# Design review: a minibinder against lumazine synthase

The target was 6,7-dimethyl-8-ribityllumazine synthase from Bacteroidota, an enzyme of riboflavin biosynthesis.

Target sequence: MKINKKISEDLKFAIIVAQWNSDVTHKLYKGAYDTLIQSGILEEKIKKWEVPGSYELIYSAKKIALCYNFDSIIVIGSIIKGKTPHFEYLCQAVSQGIKDINIKYDVPVIFCVLTDKNKKQSFDRSGGKNGNKGIECAKTALNMALFKKSME

The site comprised the target's N-terminal segment, a helix end around Gln38 and Ser39, and the C-terminal helix from Glu136 onward. The binder was a 72-residue protein with four helices.

Starting sequence: GLENLADLVDDTEEGSAELLFAAGNLARIAYKAAESDEERKQAEEDYKTLQEYFANKDYKAMKKYWKSVLSQ

Here is the predicted structure of the unmutated complex.
Amino acid sequence: MKINKKISEDLKFAIIVAQWNSDVTHKLYKGAYDTLIQSGILEEKIKKWEVPGSYELIYSAKKIALCYNFDSIIVIGSIIKGKTPHFEYLCQAVSQGIKDINIKYDVPVIFCVLTDKNKKQSFDRSGGKNGNKGIECAKTALNMALFKKSME
Amino acid sequence: GLENLADLVDDTEEGSAELLFAAGNLARIAYKAAESDEERKQAEEDYKTLQEYFANKDYKAMKKYWKSVLSQ
């Protein structure tokens, strides 16, 4: 099937990485980036942005959706209960904000944001014994990019 | 290429469903891009074959077929 080579060469991805808890978010980013590469996405088709924290993922995803033609956007963050006094509010705000972007803009935004009780749980889900959420989010981003492409 | 997606999912129902979701979208893309009725029929048959492997829980056979179809 000849279309496979063309599709993988044309797909474009944005990855937005929150720097708060960077030891976790770097591992999520590496998992996501390496998975896209292994799937045949070209290095020059993957663009990275860094933002201070998970709340800034909302504005940056909106801005990138407005300014560029990516086939999917992955937002990467880590929110740890023991580090923020308003854990529940922040988690809810970020998830709702990213939901709103998915509703308002024609680009799938993949929620790669860990919300954990402590750093150990975050490490376990970012390349530790419970796998790497970044890998799963990249596979989701690829599938949603294909979904969008299939409807054009 | 996208044939490598089969290496990124496990041999479970959940992993195979992810692959099947991708297969459906690729089949739709291939169908729309096809330049002949033969190409359209092949796209439909490839997806149907993957669906049959999935329905029979033959997940390893499904992955093998996926890689063979997408590496041509």

All structures and effects on binding described here were computed predictions, not measurements. Each mutant was made from the best design so far, the incumbent, and compared with it.

## 1. Leucine 5 to isoleucine, phenylalanine 21 to tyrosine

With these mutations, the binder was expected to bind far less tightly. In helix 1, Leu5 had rested against target Lys139 and Leu142, but isoleucine kept only Leu142. In helix 2, Phe21 had met target Asn143 and Phe147, but tyrosine kept only Asn143. Binder Leu2 also lost target Leu142, and new contacts with target Thr35 and Ser39 did not compensate. The fit seemed sensitive to even conservative changes, though neither was tested alone.

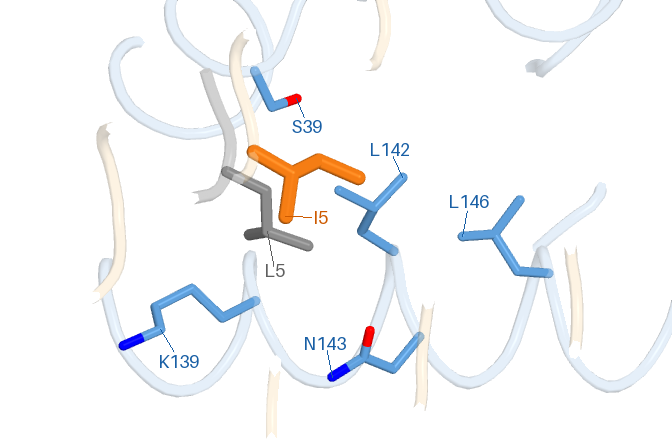
Leucine 5 to isoleucine near target Lys139 and Leu142, with the old side chain gray, the new one orange and target residues blue. The close-ups each come from a single predicted structure, whose polar contacts are dashed; the text counts only contacts that most of the models share.

## 2. Glycine 1 to valine, valine 9 to alanine

Against the target, this mutant was predicted to perform far worse than the incumbent, and it had no reliable bound pose. Both original residues lay in loops, with Gly1 grazing the target around Asn4 and Ser39, and Val9 grazing target Lys139. Such faint contacts did not explain so large a loss.

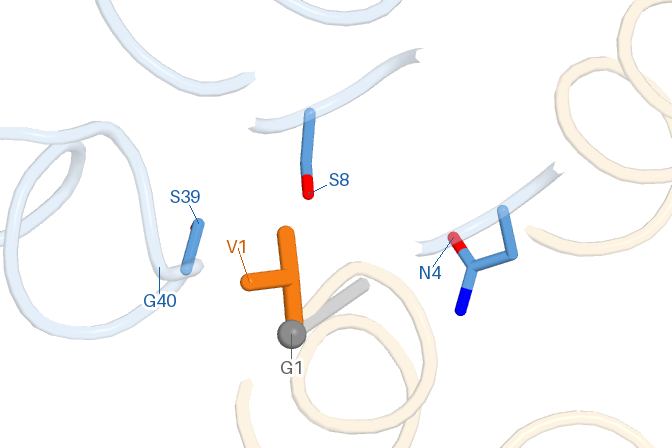
Glycine 1 to valine, with target Asn4, Ser8, Ser39 and Gly40.

## 3. Alanine 22 to glutamate, leucine 26 to glutamine

According to the prediction, these helix 2 mutations made the binder far worse at holding the target. Ala22 had sat just within reach of target Asn143 and Leu146, while Leu26 had packed against Leu146. The mutant could not be placed with confidence. Bringing a charge and an amide up to a hydrophobic leucine was a plausible cause.

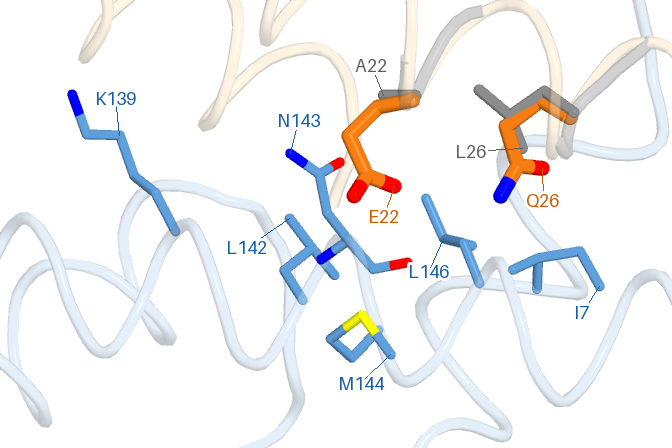
Alanine 22 to glutamate and leucine 26 to glutamine, overlaid on the earlier pose near target Asn143 and Leu146.

## 4. Leucine 2 to lysine

With lysine here, binding was expected to be much weaker, and no dependable pose emerged. Leu2, at the start of helix 1, had nestled against target Asn4, Ser8 and Leu142, with a backbone hydrogen bond to Asn4. This partly hydrophobic spot probably could not accommodate a charged group.

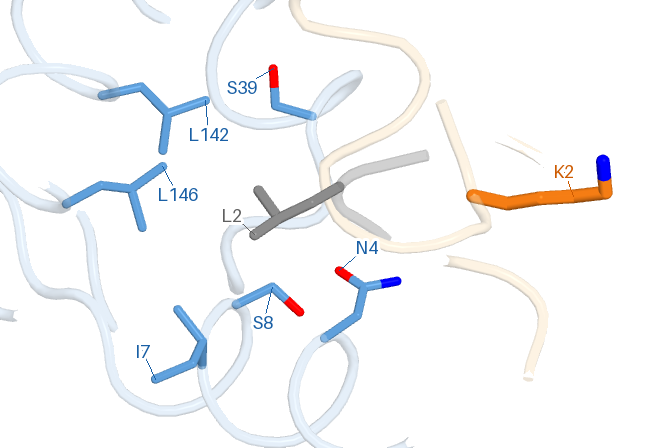
Leucine 2 to lysine, overlaid on the earlier pose near target Asn4, Ser8 and Leu142.

## 5. Alanine 30 to serine, lysine 32 to arginine

This helix 2 mutant performed worse than the incumbent in the prediction. Ala30 had packed against target Ile3, whereas serine only brushed Met1 and Ile3. Arginine extended Lys32's hydrogen bonding from the target backbone at Ser150 to Lys149 and Glu152 as well. The weakened hydrophobic contact may have outweighed those bonds, but the two effects were not separated.

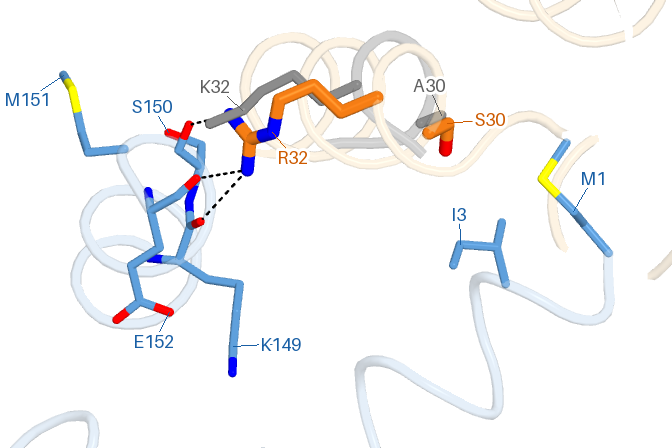
Alanine 30 to serine and lysine 32 to arginine, with target Ile3, Lys149, Ser150 and Glu152.

## 6. Leucine 5 to lysine, isoleucine 29 to proline

According to the prediction, this pair left the binder far less able to hold the target, with no trustworthy pose. Leu5 had covered target Lys139 and Leu142, and Ile29 had bridged target Ile7, Lys149 and Ser150. Lysine may have been repelled by Lys139, while proline, lacking a backbone amide hydrogen, could have distorted helix 2.

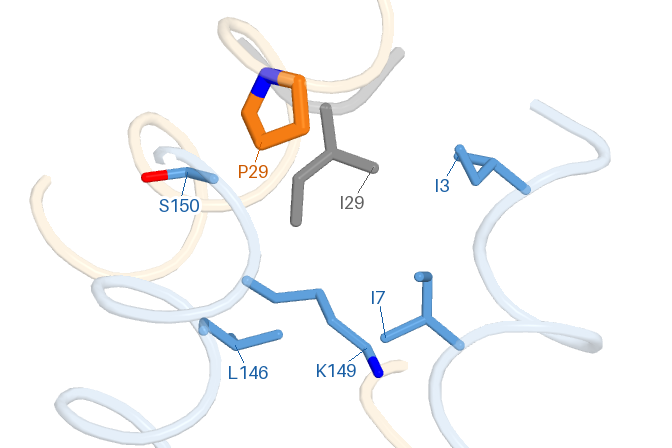
Isoleucine 29 to proline, overlaid on the earlier pose near target Ile7, Lys149 and Ser150.

## 7. Asparagine 25 to valine

With valine at this helix 2 position, the binder was expected to bind far less tightly. Asn25 had touched target Leu146, Phe147 and Ser150, and valine retained the first two. That small difference hardly explained the result. Valine branches close to the backbone, which may have suited both the helix and the local fit poorly.

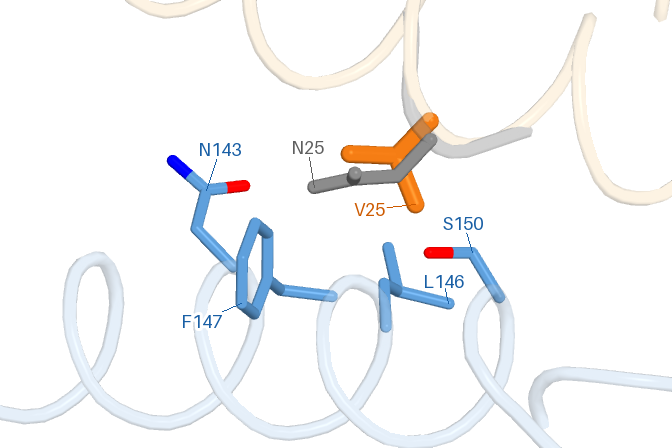
Asparagine 25 to valine, with target Leu146, Phe147 and Ser150.

## 8. Asparagine 25 to serine

Against the target, the serine mutant was predicted to perform better than the incumbent, until then still the starting design. Serine kept target Leu146 but gave up Phe147 and Ser150, while binder Arg28 gained contact with target Met151. Taken with the valine result, this suggested that a small polar side chain let the helices settle together more comfortably. Ser25 was carried forward.

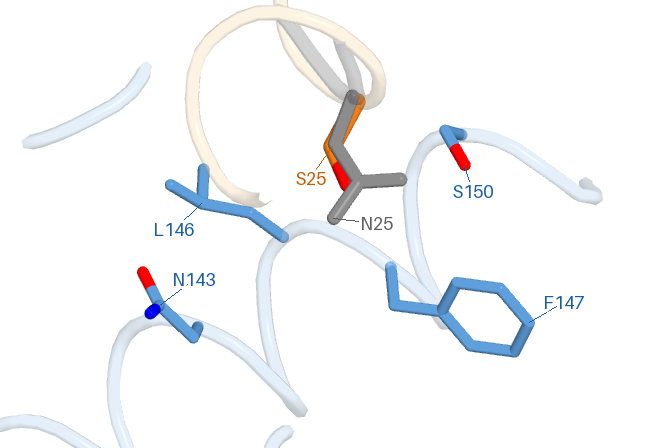
Asparagine 25 to serine, with target Leu146, Phe147 and Ser150.

## 9. Lysine 32 to tyrosine, leucine 70 to serine

According to the prediction, these mutations weakened the binder's hold. In the incumbent, Lys32 hydrogen-bonded to the target backbone at Ser150 and Glu152, whereas tyrosine found no lasting partner. In helix 4, Ser70 kept the backbone hydrogen bond to target Asn4 but lost leucine's packing there. The Arg28 contact with target Met151 also disappeared. Lysine plausibly suited the exposed carbonyls at the target helix's end, though either mutation could have caused the decline.

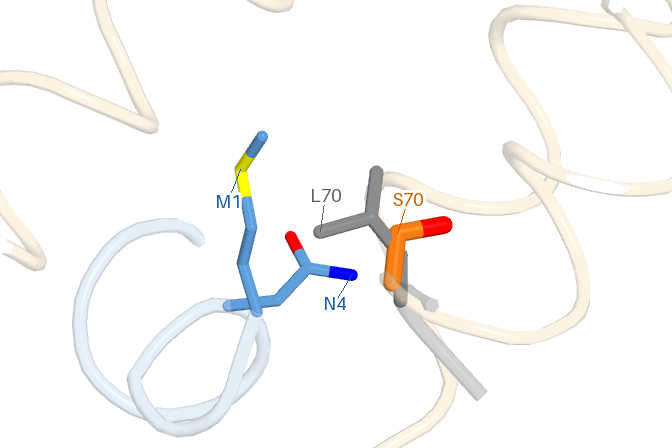
Leucine 70 to serine, with target Met1 and Asn4.

## 10. Serine 68 to lysine

With this helix 4 mutation, the binder was expected to bind about as tightly, and the incumbent stayed. Neither side chain engaged the target consistently. Binder Arg28 again lost target Met151, suggesting that this contact mattered little.

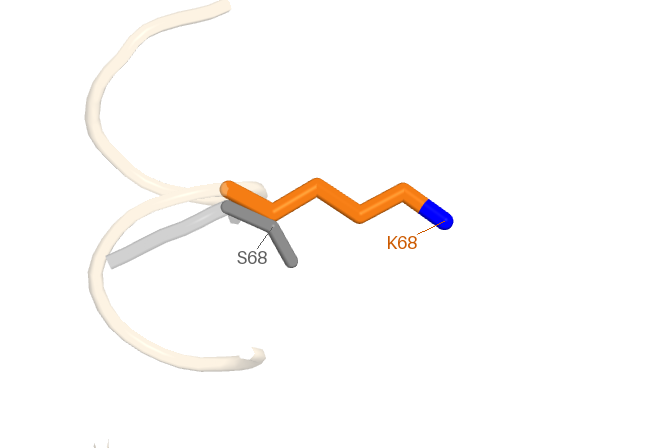
Serine 68 to lysine, with no target residue close enough to draw.

## 11. Glutamate 3 to phenylalanine

The phenylalanine mutant was predicted to perform worse than the incumbent. Glu3, in helix 1, had hydrogen-bonded to target Asn4, and the aromatic ring made no stable contact in its place. Binder Leu70 also lost its backbone bond to that asparagine. Trading a polar contact for an unpartnered hydrophobic group was a likely cost, which new packing between binder Asn4 and target Ser39 did not offset.

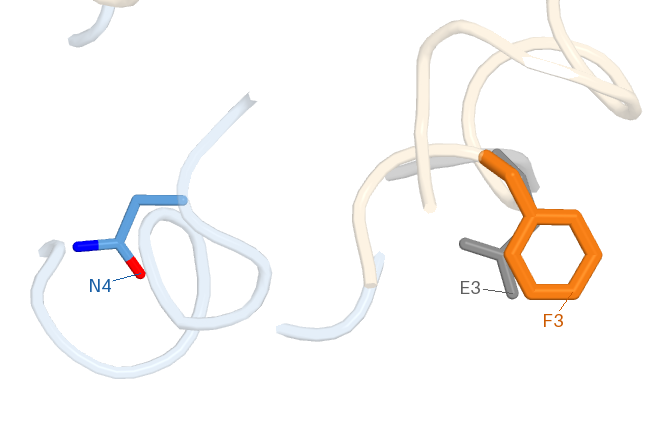
Glutamate 3 to phenylalanine, with target Asn4.

## 12. Serine 16 to methionine, tryptophan 66 to tyrosine

According to the prediction, this pair made the binder better at holding the target, and both mutations were carried forward. Neither position, in helices 2 and 4 respectively, had a persistent target contact before or after. Elsewhere, binder Leu26 gained target Ile3, and binder Asp46 formed a hydrogen bond to the backbone of target Met1.

Against that, binder Asp10 came near the like-charged target Glu136, Arg28 and Ile29 lost target Met151 and Ile3 respectively, and Leu70 lost its bond to target Asn4. The benefit was presumably indirect, perhaps a shift in the binder's own packing, and could not be assigned to either mutation.

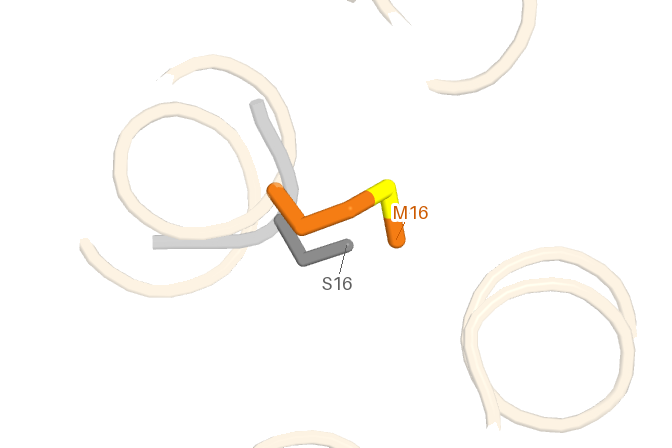
Serine 16 to methionine, with no target residue close enough to draw.

## 13. Leucine 2 to glutamine, glutamine 42 to methionine

With these mutations, binding was expected to be far weaker, and the pose became uncertain. The incumbent's Leu2 lay against target Ile7, Ser8 and Leu142 and shared a backbone-to-backbone hydrogen bond with Ser39. Gln42, in helix 3, only skimmed target Met1. Losing the hydrophobic leucine was the likelier cause, as mutant 4 suggested, though it was not isolated here.

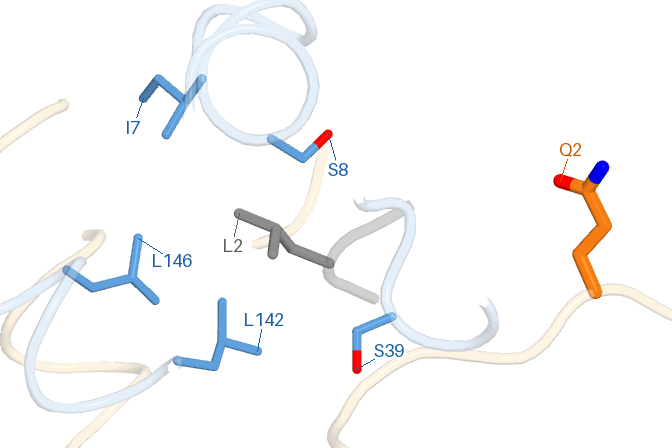
Leucine 2 to glutamine, overlaid on the earlier pose near target Ile7, Ser8 and Leu142.

## 14. Alanine 43 to tyrosine, glutamine 72 to alanine

Against the target, this mutant was predicted to perform on par with the incumbent, and it was not kept. In helix 3, Tyr43 packed against target Met1, which alanine had scarcely reached. The terminal residue 72 exchanged a glancing contact with target Lys5 for equally light ones with Met1 and Lys2. Binder Leu2 and Glu3 gained bonds to target Asn4, and Ile29 replaced Leu26 against target Ile3, but Asp46 lost its hold on Met1. Gains and losses apparently cancelled.

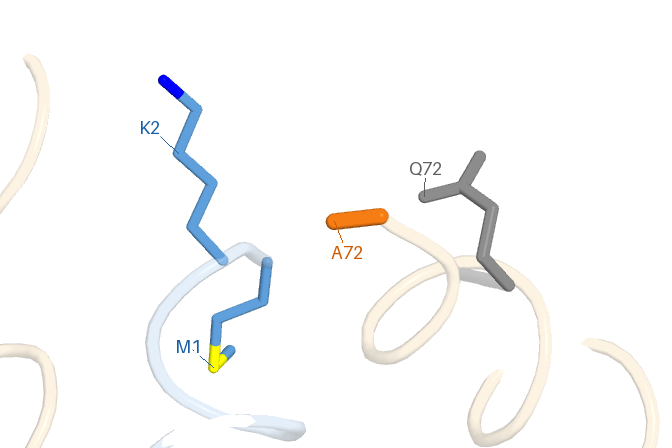
Glutamine 72 to alanine near target Met1 and Lys2, with the old binder overlaid on the new pose.

## 15. Leucine 2 to phenylalanine

According to the prediction, phenylalanine made the binder worse at holding the target. It kept target Ile7 and Ser8 and reached Leu11, Ile41 and Leu146, but lost Leu142, and its backbone bond moved from Ser39 to Asn4. Binder Glu3 and Leu70 also gained bonds to target Asn4, while Leu5 lost target Lys139 and Leu26 lost target Ile3. The ring seemed better tolerated than lysine, yet bulky enough to unsettle neighboring contacts.

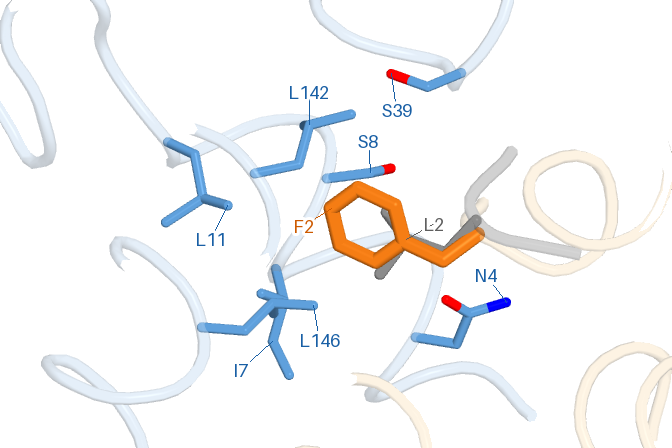
Leucine 2 to phenylalanine, with target Ile7, Ser8, Leu11, Leu142 and Leu146.

## 16. Leucine 8 to valine, lysine 32 to glutamate

With this pair, the binder was expected to bind far less tightly. Leu8, in helix 1, had leaned on target Gln38 and Ser39 and made a backbone hydrogen bond to Lys139; the shorter valine kept only Gln38. Glutamate could not replace Lys32 as a hydrogen-bond donor to the target backbone at Ser150 and Glu152. Binder Asn4 also lost its bond to target Gln38, and Leu5 lost Lys139. Both regions probably contributed.

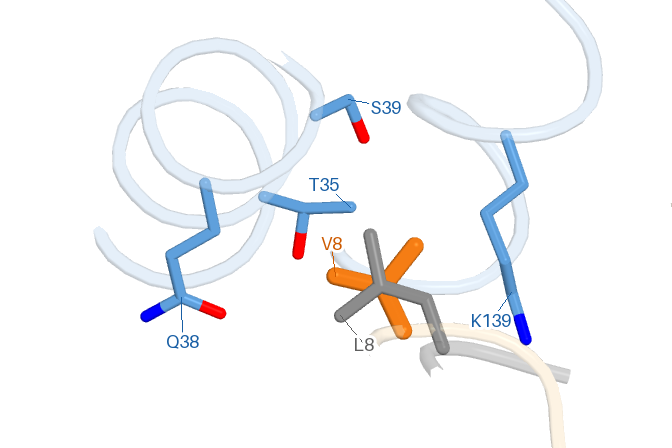
Leucine 8 to valine, with target Thr35, Gln38, Ser39 and Lys139.

## 17. Alanine 23 to lysine

This helix 2 mutant performed worse than the incumbent in the prediction. Ala23 had only grazed target Met1, and lysine made no sustained contact. Binder Asp46 lost Met1 and binder Glu39 lost its salt bridge to target Lys2, although Leu70 regained target Asn4. The long, charged side chain may have indirectly disturbed how the target's N-terminus lay against helix 3.

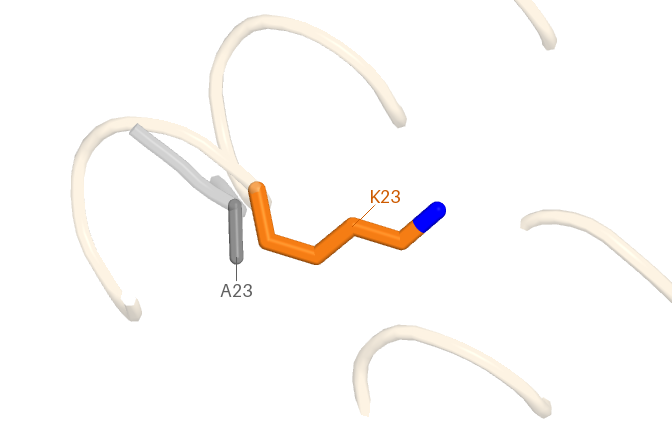
Alanine 23 to lysine, with no target residue close enough to draw.

## 18. Isoleucine 29 to valine, leucine 70 to valine

According to the prediction, these mutations loosened the binder's hold. Val29 preserved isoleucine's contacts with target Ile7, Lys149 and Ser150, whereas Val70 only brushed Met1 and Ile3 in place of leucine's packing against Ile3. Shorter side chains probably filled the interface less well, though their separate shares were unknown.

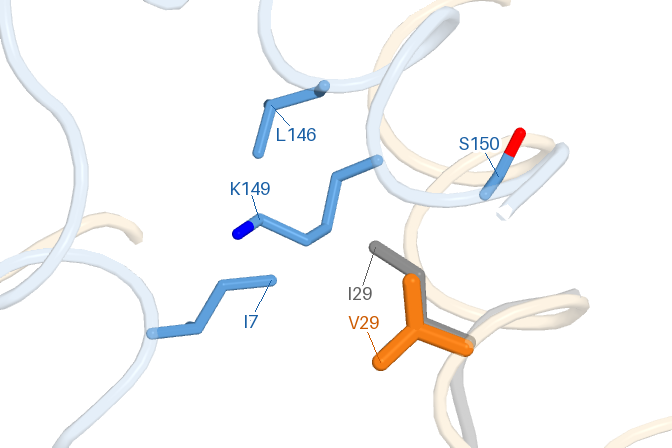
Isoleucine 29 to valine, with target Ile7, Leu146, Lys149 and Ser150.

## The resulting design

The best design was mutant 12, which combined asparagine 25 to serine, serine 16 to methionine and tryptophan 66 to tyrosine. It was predicted to bind far better than the starting design, with a confidently modelled interface.

Final sequence: GLENLADLVDDTEEGMAELLFAAGSLARIAYKAAESDEERKQAEEDYKTLQEYFANKDYKAMKKYYKSVLSQ

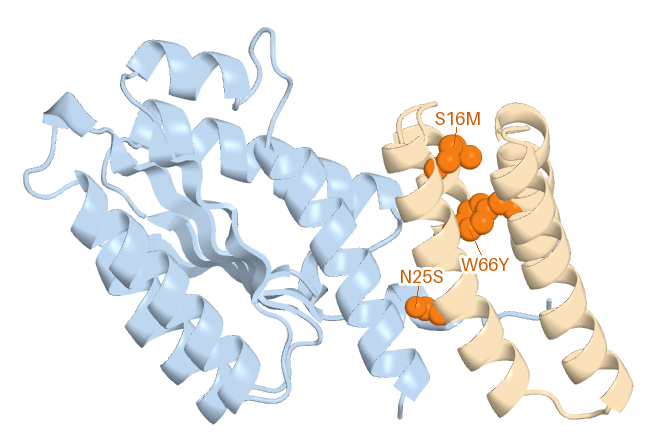
The whole final complex, with the target pale blue, the binder pale orange and side chains that differ from the start as orange spheres.

## What the predictions favored

The predictions favored closely fitted hydrophobic side chains on binder helices 1 and 2. The clearest case was Leu2 against target Ile7, Ser8 and Leu142, where charge cost much and aromatic bulk cost less. Leu5 covered target Lys139 and Leu142, Leu8 met Gln38 and Ser39, and Phe21 met Asn143, Met144 and Phe147. Leu26, Ile29, Ala30 and helix 4's Leu70 together covered target Ile3, Ile7 and Leu146. Except for Leu2, these positions were tested only in paired mutations.

Among polar positions, the predictions preferred a small serine at 25 and glutamate over phenylalanine at 3. Lys32 supplied a donor to the target's C-terminal backbone, and every pair that replaced it fared worse. Binder Asn4, Glu18, Arg28, Glu39 and Asp46 bonded to target Gln38, Lys139, Ser150, Lys2 and Met1 respectively, but were never mutated. Met16 and Tyr66 helped as a pair without steady target contacts of their own.

The predictions argued directly against lysine or phenylalanine at 2, lysine at 23 and valine at 25. Less directly, they argued against proline in helix 2, added charge beside target Leu146, and shortening the hydrophobic side chains or making them polar.